Mutating a minibinder against an alanine--tRNA ligase-related protein

The target is an alanine--tRNA ligase-related protein from Escherichia coli.

Target sequence: IDLFQALIAAAARETNTKDLANNSLRVIADHIRACSFLIVDGVIPGNEGRGYLLRRIIRRAIRHGYKLGCRAAFFHKLVDDLVAQMGEAYPELREARDRVVEVLRTEEARFFETIEHVMSILDAALGELK

Starting binder sequence: EEEEEEEEEEEEEIEKIRDMVLDRIEVAQDEFERNGGGNISKEQYYKLLLESILKSDSDSPGVRRVYRIISEQ

Predicted structure:
Amino acid sequence: IDLFQALIAAAARETNTKDLANNSLRVIADHIRACSFLIVDGVIPGNEGRGYLLRRIIRRAIRHGYKLGCRAAFFHKLVDDLVAQMGEAYPELREARDRVVEVLRTEEARFFETIEHVMSILDAALGELK
Amino acid sequence: EEEEEEEEEEEEEIEKIRDMVLDRIEVAQDEFERNGGGNISKEQYYKLLLESILKSDSDSPGVRRVYRIISEQ
Repeated sequence: IDLFQALIAAAARETNTKDLANNSLRVIADHIRACSFLIVDGVIPGNEGRGYLLRRIIRRAIRHGYKLGCRAAFFHKLVDDLVAQMGEAYPELREARDRVVEVLRTEEARFFETIEHVMSILDAALGELK
Repeated sequence: EEEEEEEEEEEEEIEKIRDMVLDRIEVAQDEFERNGGGNISKEQYYKLLLESILKSDSDSPGVRRVYRIISEQ
């Protein structure tokens, strides 16, 4: 089984997406790998340097889940699928699994709140356009 | 038949605005917080964030209408 296809399938599962060709799934699949290994390296989401890069990559993946219609936390759940595919070759990923999940879960909760509030304000205004 | 086409065009414009805003949230939030979002309520924070996104695409009539609606609240 191809790693990338396995991650796409996992993203589709967690976002309840039927169209496996949807580009948002490919973004999510690419980003779970990148984010997880940055966290394994000790990077923490933040405002500068690699922390800034990590935070942007996490948030972009979450935005794409929202585009797919997902309204619940999903991205951190893909860590186990990544571990299943790469954990044997990369034991440090397997060993850091809990930390990776917690970092992603924390950032996901914060950004999802932002998306929900901003889009709620926007949708109310769009409703006034008829 | 003509009415259906106009409704489809309006729905497409609305979806484009939604997509533009969604695409810009993470970058705009990073810029907004780096510039000191300050001591403001959560409600005002999200409103100002949305306003900043909408101002970046002021050439679209639909975006300008949405901006006007939101800024007058």

All structures and binding outcomes here are computed predictions, not measurements.

The binder's D23 forms salt bridges with target R63 and K67, and its I70 rests against target I121 and A125. Where does a candidate with D23N and I70G stand relative to the starting design? Behind it in predicted binding, so the start is the current lead. N23 keeps just a hydrogen bond to target R63, and G70 has no lasting contact. Lost charge, lost packing or a helix loosened by glycine could each be responsible.

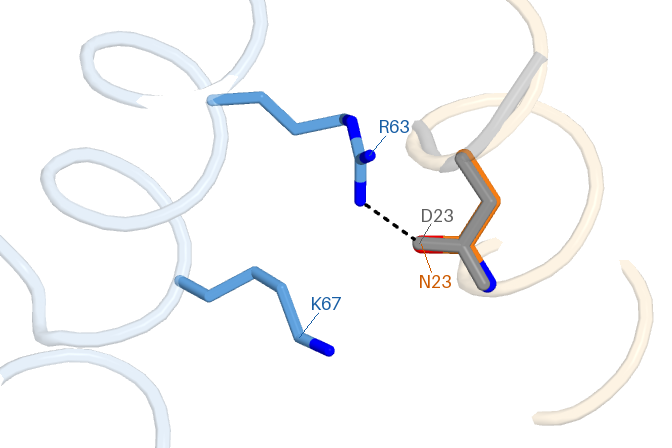
D23N beside target R63 and K67, with the old side chain gray, the new one orange and target residues blue. Here and below, any dashes link polar atoms that lie close in one sampled model; the description keeps to bonds found in a majority of the models.

The binder's terminal Q73 grazes target E128. What does Q73N do to affinity? It has no discernible predicted effect and is not kept. The shorter amide grazes the same residue, suggesting that this position contributes little.

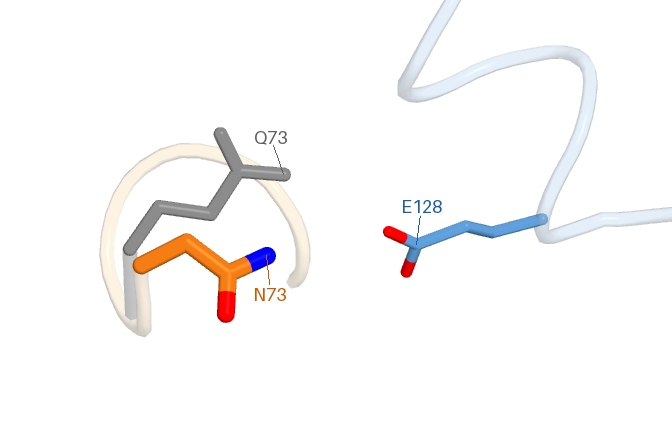
Q73N near target E128.

Binder D23 pairs with target R63 and K67, while binder R34 hydrogen-bonds to the backbone of target N47. Does binding drop with D23E and R34V? No, it is predicted to hold steady, and the lead stays. E23 only brushes target R63 and V34 finds no regular partner, so the original links may be dispensable.

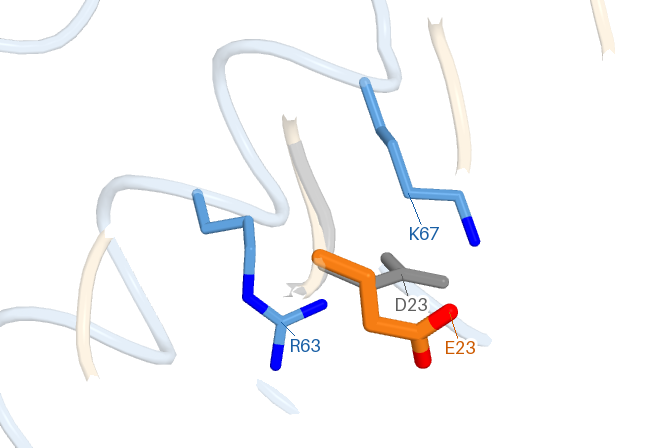
D23E with target R63 and K67.

Binder D30 lies against target Y52 and forms salt bridges with R55 and R59, while binder Y46 covers target T114, H117 and V118. Would D30K with Y46R hurt binding? Yes, the pair is predicted to hurt badly and is dropped. The candidate cannot be placed reliably, so its contacts are unknown. Plausibly, lysine is repelled by the target's arginines, and the loss of the aromatic ring adds to the cost.

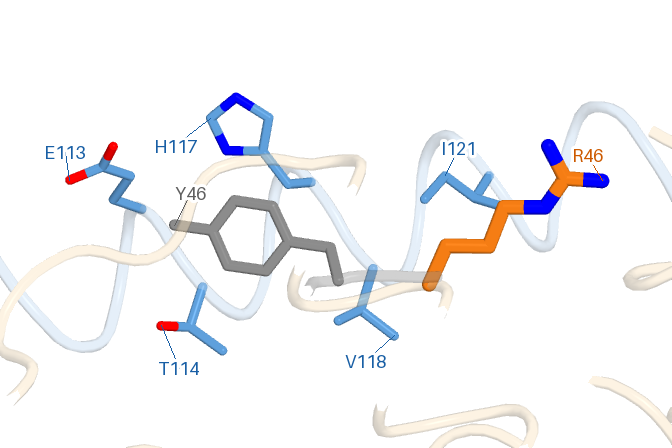
Y46R, with the candidate laid onto the earlier design's pose, near target T114, H117 and V118.

Binder R18 touches target M119 and L126 and pairs with D123, and binder Q29 hydrogen-bonds to target R59 and T114. Is R18F with Q29V positive, negative or null for predicted affinity? Null, most likely, and neither is kept. F18 spreads over target M119, L122, D123 and L126, and V29 meets target F111. New nonpolar contact may offset the lost polar bonds.

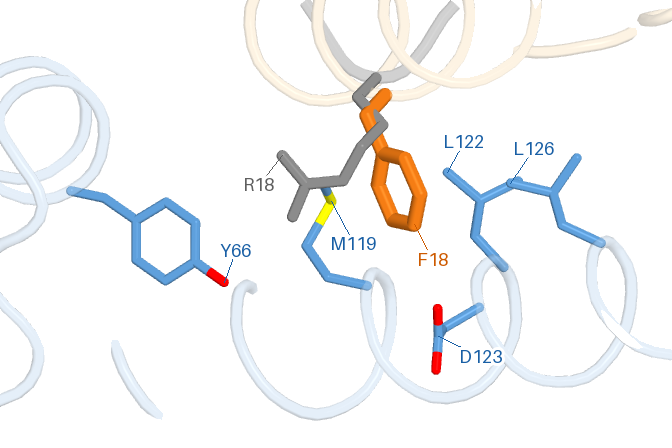
R18F among target M119, L122, D123 and L126.

Binder L22 nestles against target R63, Y66 and K67, and binder R34 bonds to the backbone of target N47. Where do L22R and R34M leave a candidate relative to the current lead? Behind it in modelled binding, so both are discarded. R22 hydrogen-bonds to target Y66 but approaches the positive R71, while M34 touches target Y52. Binder D23 also loses its salt bridges. Repulsion in this basic patch is a plausible cause.

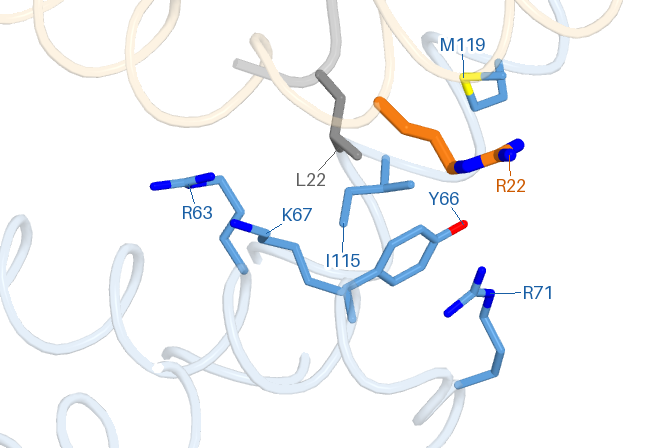
L22R near target R63, Y66, K67 and R71.

Binder E26, in the first helix, lies along target R60, R63 and F111, with a salt bridge to R63. How does E26D affect affinity? Predicted affinity increases, and this candidate becomes the current lead. D26 forms salt bridges with both target R56 and R63 and sits against R59 and F111. The charge is unchanged, so the shorter side chain probably places it better among the arginines.

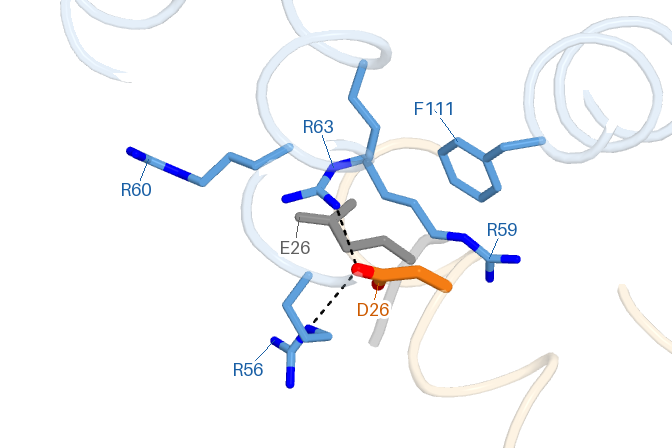
E26D among target R56, R59, R60, R63 and F111.

Binder L22 now contacts target R63, Y66, K67 and I115, and binder I70 meets target A125. Does binding fall with L22I and I70V? No, it is expected to hold, and the lead is unchanged. I22 trades target I115 for M119, while V70 only skims target I121 and A125. Both remain hydrophobic, which may explain the tolerance.

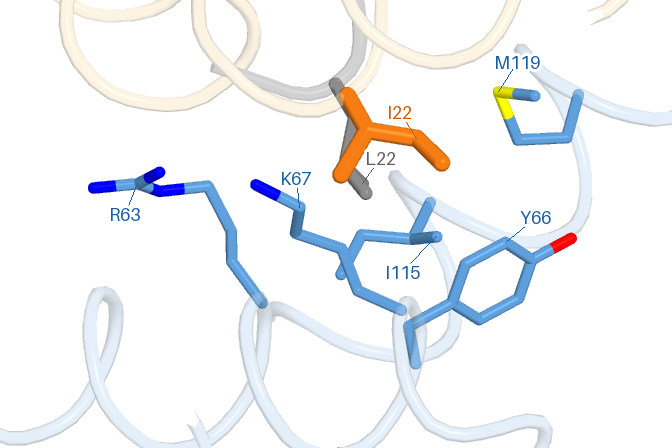
L22I with target R63, Y66, K67, I115 and M119.

Binder L49, in the second helix, leans on target V118, and binder I70, in the third, on target A125. Would L49F with I70S weaken the binder's grip? Yes, a large loss is predicted, and the pair is set aside. F49 hardly reaches target V118, and S70 makes no consistent contact. Hydrophobic packing seems to suffer at both sites.

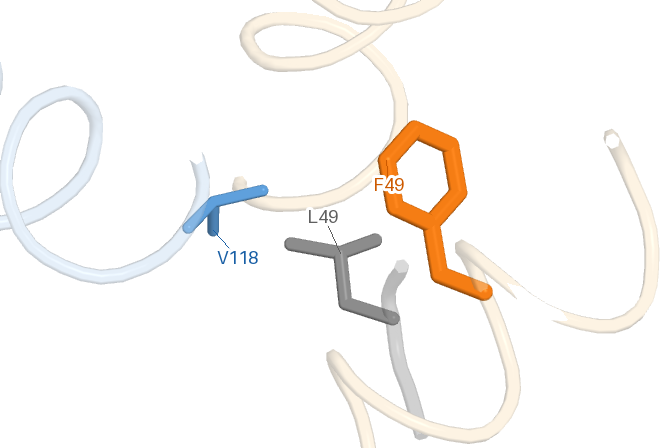
L49F near target V118, with the old binder laid onto the new pose.

Binder V21 contacts target L122, binder D23 now just grazes target R63, and binder L49 meets target V118. How do V21I, D23Q and L49R rate for predicted affinity? Strongly negative, so none is kept. I21 and Q23 behave much like their predecessors, but R49 loses its hold on the target. Putting a charge at that hydrophobic site is the likeliest cause, though it is not tested alone.

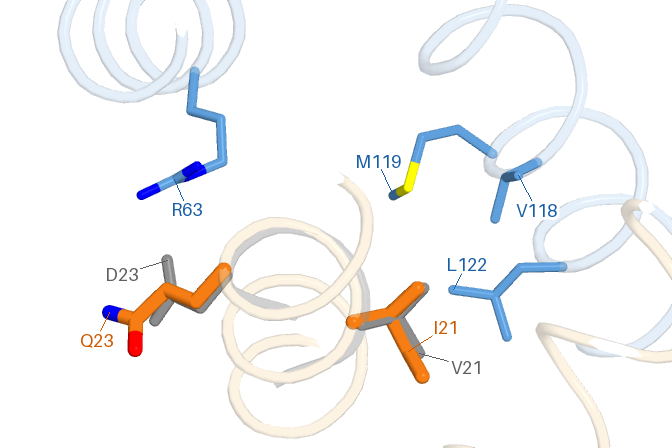
V21I and D23Q with target R63, V118, M119 and L122.

Binder D23 brushes target R63, binder L50 fits against target V118, I121 and L122, and binder R65 touches target L129. How does a candidate with D23I, L50F and R65F compare with the current lead? It falls far behind in computed binding and is dropped. The new residues keep the same partners, but binder R18, Y46 and I69 each lose some packing. The bulky rings may be nudging the helices out of position.

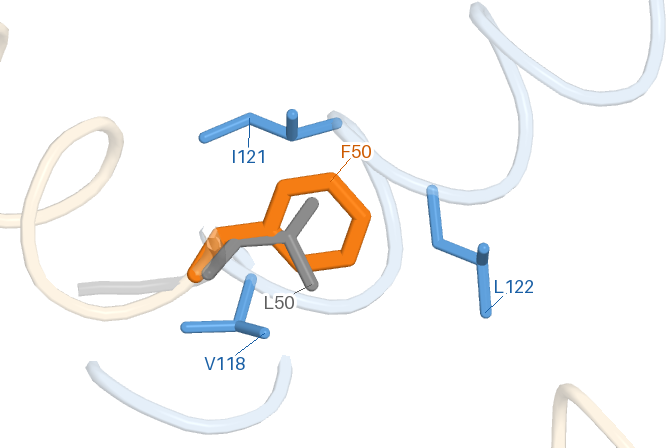
L50F against target V118, I121 and L122.

Binder R18 still pairs with target D123 and touches M119 and L126, while binder K47 scarcely reaches target I121. What is the effect of R18F with K47I? Predicted affinity decreases, and the lead stands. F18 again exchanges the salt bridge for wider packing, I47 remains marginal, and binder I70 loses target A125. Since R18F was tolerated in another combination, these contacts do not clearly explain the decline.

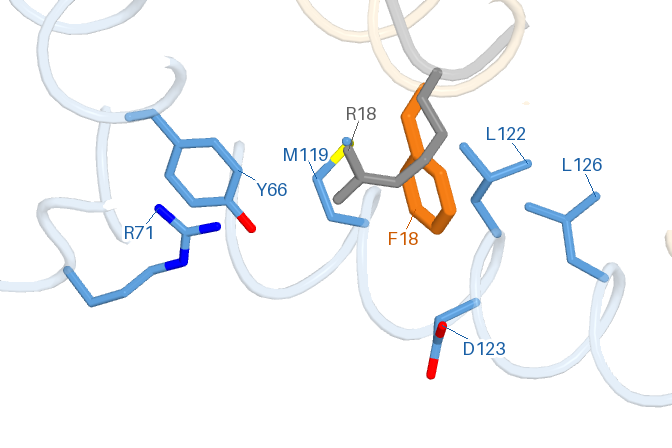
R18F near target R71, M119, L122, D123 and L126.

Binder E10 grazes target L129, binder I14 rests on target L126, and binder L22 contacts target R63, Y66, K67 and I115. Does binding drop with E10L, I14K and L22I? No, it is predicted to climb, and all three join E26D in the current lead. L10 settles against target L129. K14 lies along target L126 and L129 and hydrogen-bonds to the L126 backbone, while I22 again reaches target M119. L22I was earlier part of a neutral pair, so the gain may come from a closer hold on the end of the target's helix.

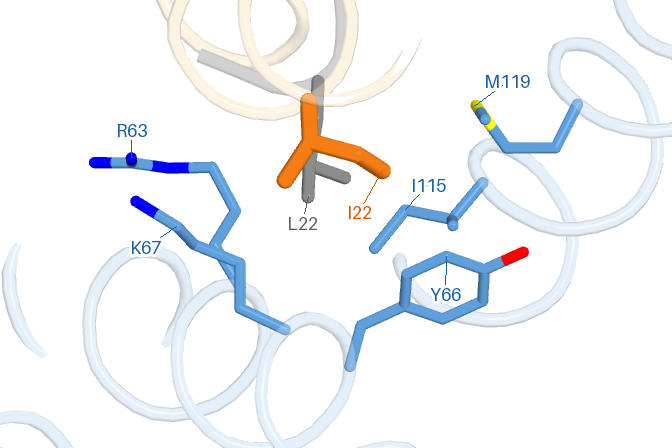
L22I beside target R63, Y66, K67, I115 and M119.

Binder R18 engages target M119, D123 and L126, binder I25 sits among target R63, F111, T114, I115 and V118, and binder I69 meets target A125 and E128. Would R18S, I25L and I69S hurt binding? Yes, severely, by prediction, and they are discarded. S18 makes only glancing contact, L25 keeps most of the old partners, and S69 hydrogen-bonds to target E128. Binder D26 also loses salt bridges. The small serines probably give up too much packing, though leucine's shape may matter too.

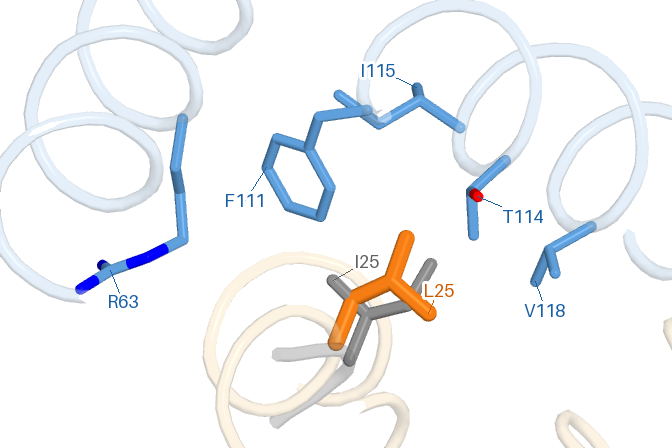
I25L among target R63, F111, T114, I115 and V118.

Binder R24 has no regular target partner, while binder D30 hydrogen-bonds to target Y52 and pairs with R55. Is R24N with D30L positive, negative or null for predicted affinity? Positive, most likely, and both enter the current lead. L30 lies against target Y52, R55, R56 and R59, and binder E31 takes up a hydrogen bond to target Y52. Leucine may suit the tyrosine ring and the arginines' hydrocarbon stems, though removing a positive charge at binder position 24 could also help.

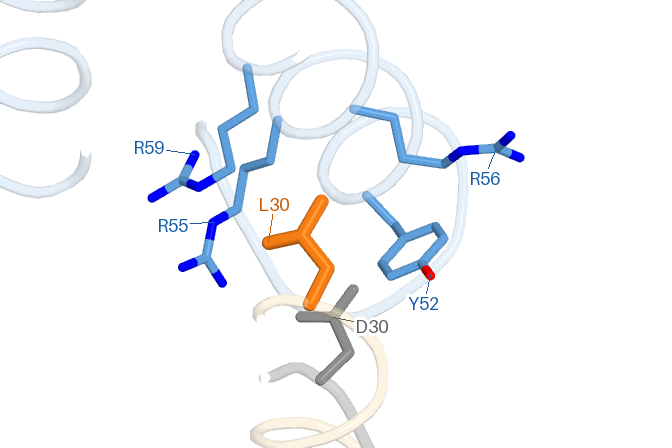
D30L with target Y52, R55, R56 and R59.

Binder R34 now touches target Y52, and binder Y46 hydrogen-bonds to target E113 while covering T114, H117 and V118. Where does R34W with Y46W stand against the current lead? Far behind in predicted binding, so neither is kept. W34 shifts to target N47 and E48, and W46 covers the old patch without the hydrogen bond. Binder E31 also loses its bond to target Y52. Bulk and lost bonds may contribute, but new salt bridges appear too, so the size of the loss is unexplained.

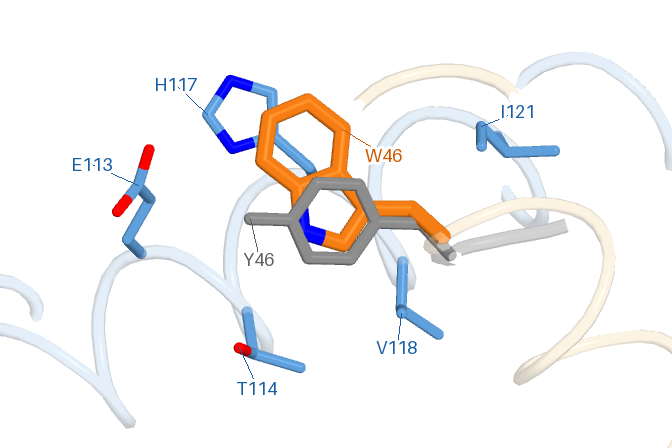
Y46W near target E113, T114, H117 and V118.

With binder Y46 on that same patch and binder I69 against target A125 and E128, what do Y46D and I69L do to affinity? Computed affinity decreases, and the lead stays. D46 hydrogen-bonds to target H117 and still meets V118, but gives up E113 and T114. L69 only skims the target. Reduced surface coverage is a likely reason.

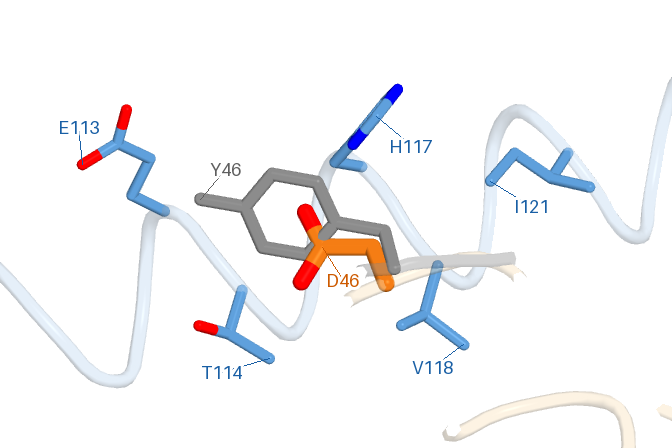
Y46D near target E113, T114, H117 and V118.

Binder M20 makes no lasting contact with the target. Does binding drop with M20I? No, it is predicted to hold steady, and the mutation is not kept. I20 also stays off the interface, which probably explains the indifference.

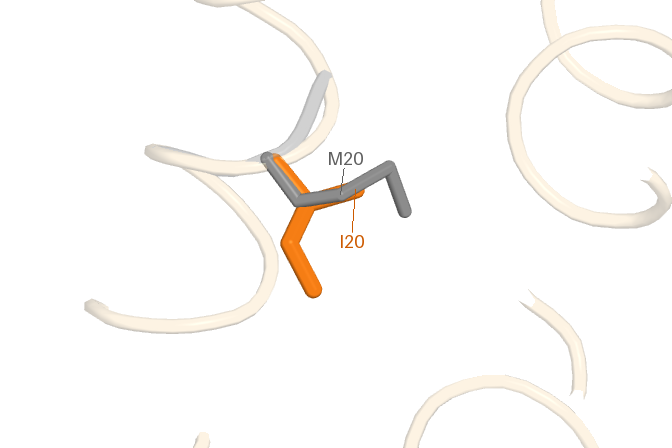
M20I, with no target residue close enough to draw.

The best design carries E10L, I14K, L22I, R24N, E26D and D30L, and is predicted to bind far better than the start, with a confidently modelled interface.

Final binder sequence: EEEEEEEEELEEEKEKIRDMVIDNIDVAQLEFERNGGGNISKEQYYKLLLESILKSDSDSPGVRRVYRIISEQ

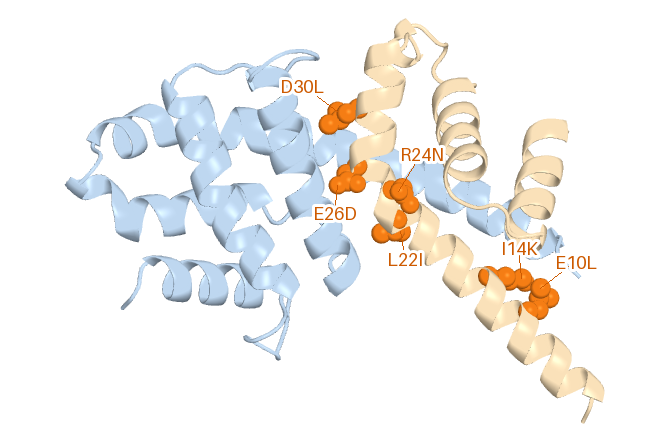
The final complex, with the target pale blue, the binder pale orange and side chains that differ from the start as orange spheres.

What does this target want from a binder? At its arginine-rich patch, the predictions favor a short acid at binder position 26, the only gain traced to a single mutation. They also favor leucine at 30, tested together with R24N, against target Y52 and the arginine stems. Along the target's surface from F111 to L129, they favor aliphatic side chains at binder positions 10, 17, 21, 22, 25, 49, 50, 69 and 70, tyrosine at 46, and long side chains that both pack and make polar bonds at 14 and 18.

The predictions disfavor candidates with a positive charge at binder positions 22, 30, 46 or 49, with serine or glycine in place of packing residues, or with larger rings at 46, 49 or 50. These warnings all come from combined mutations, so each one's share remains an inference.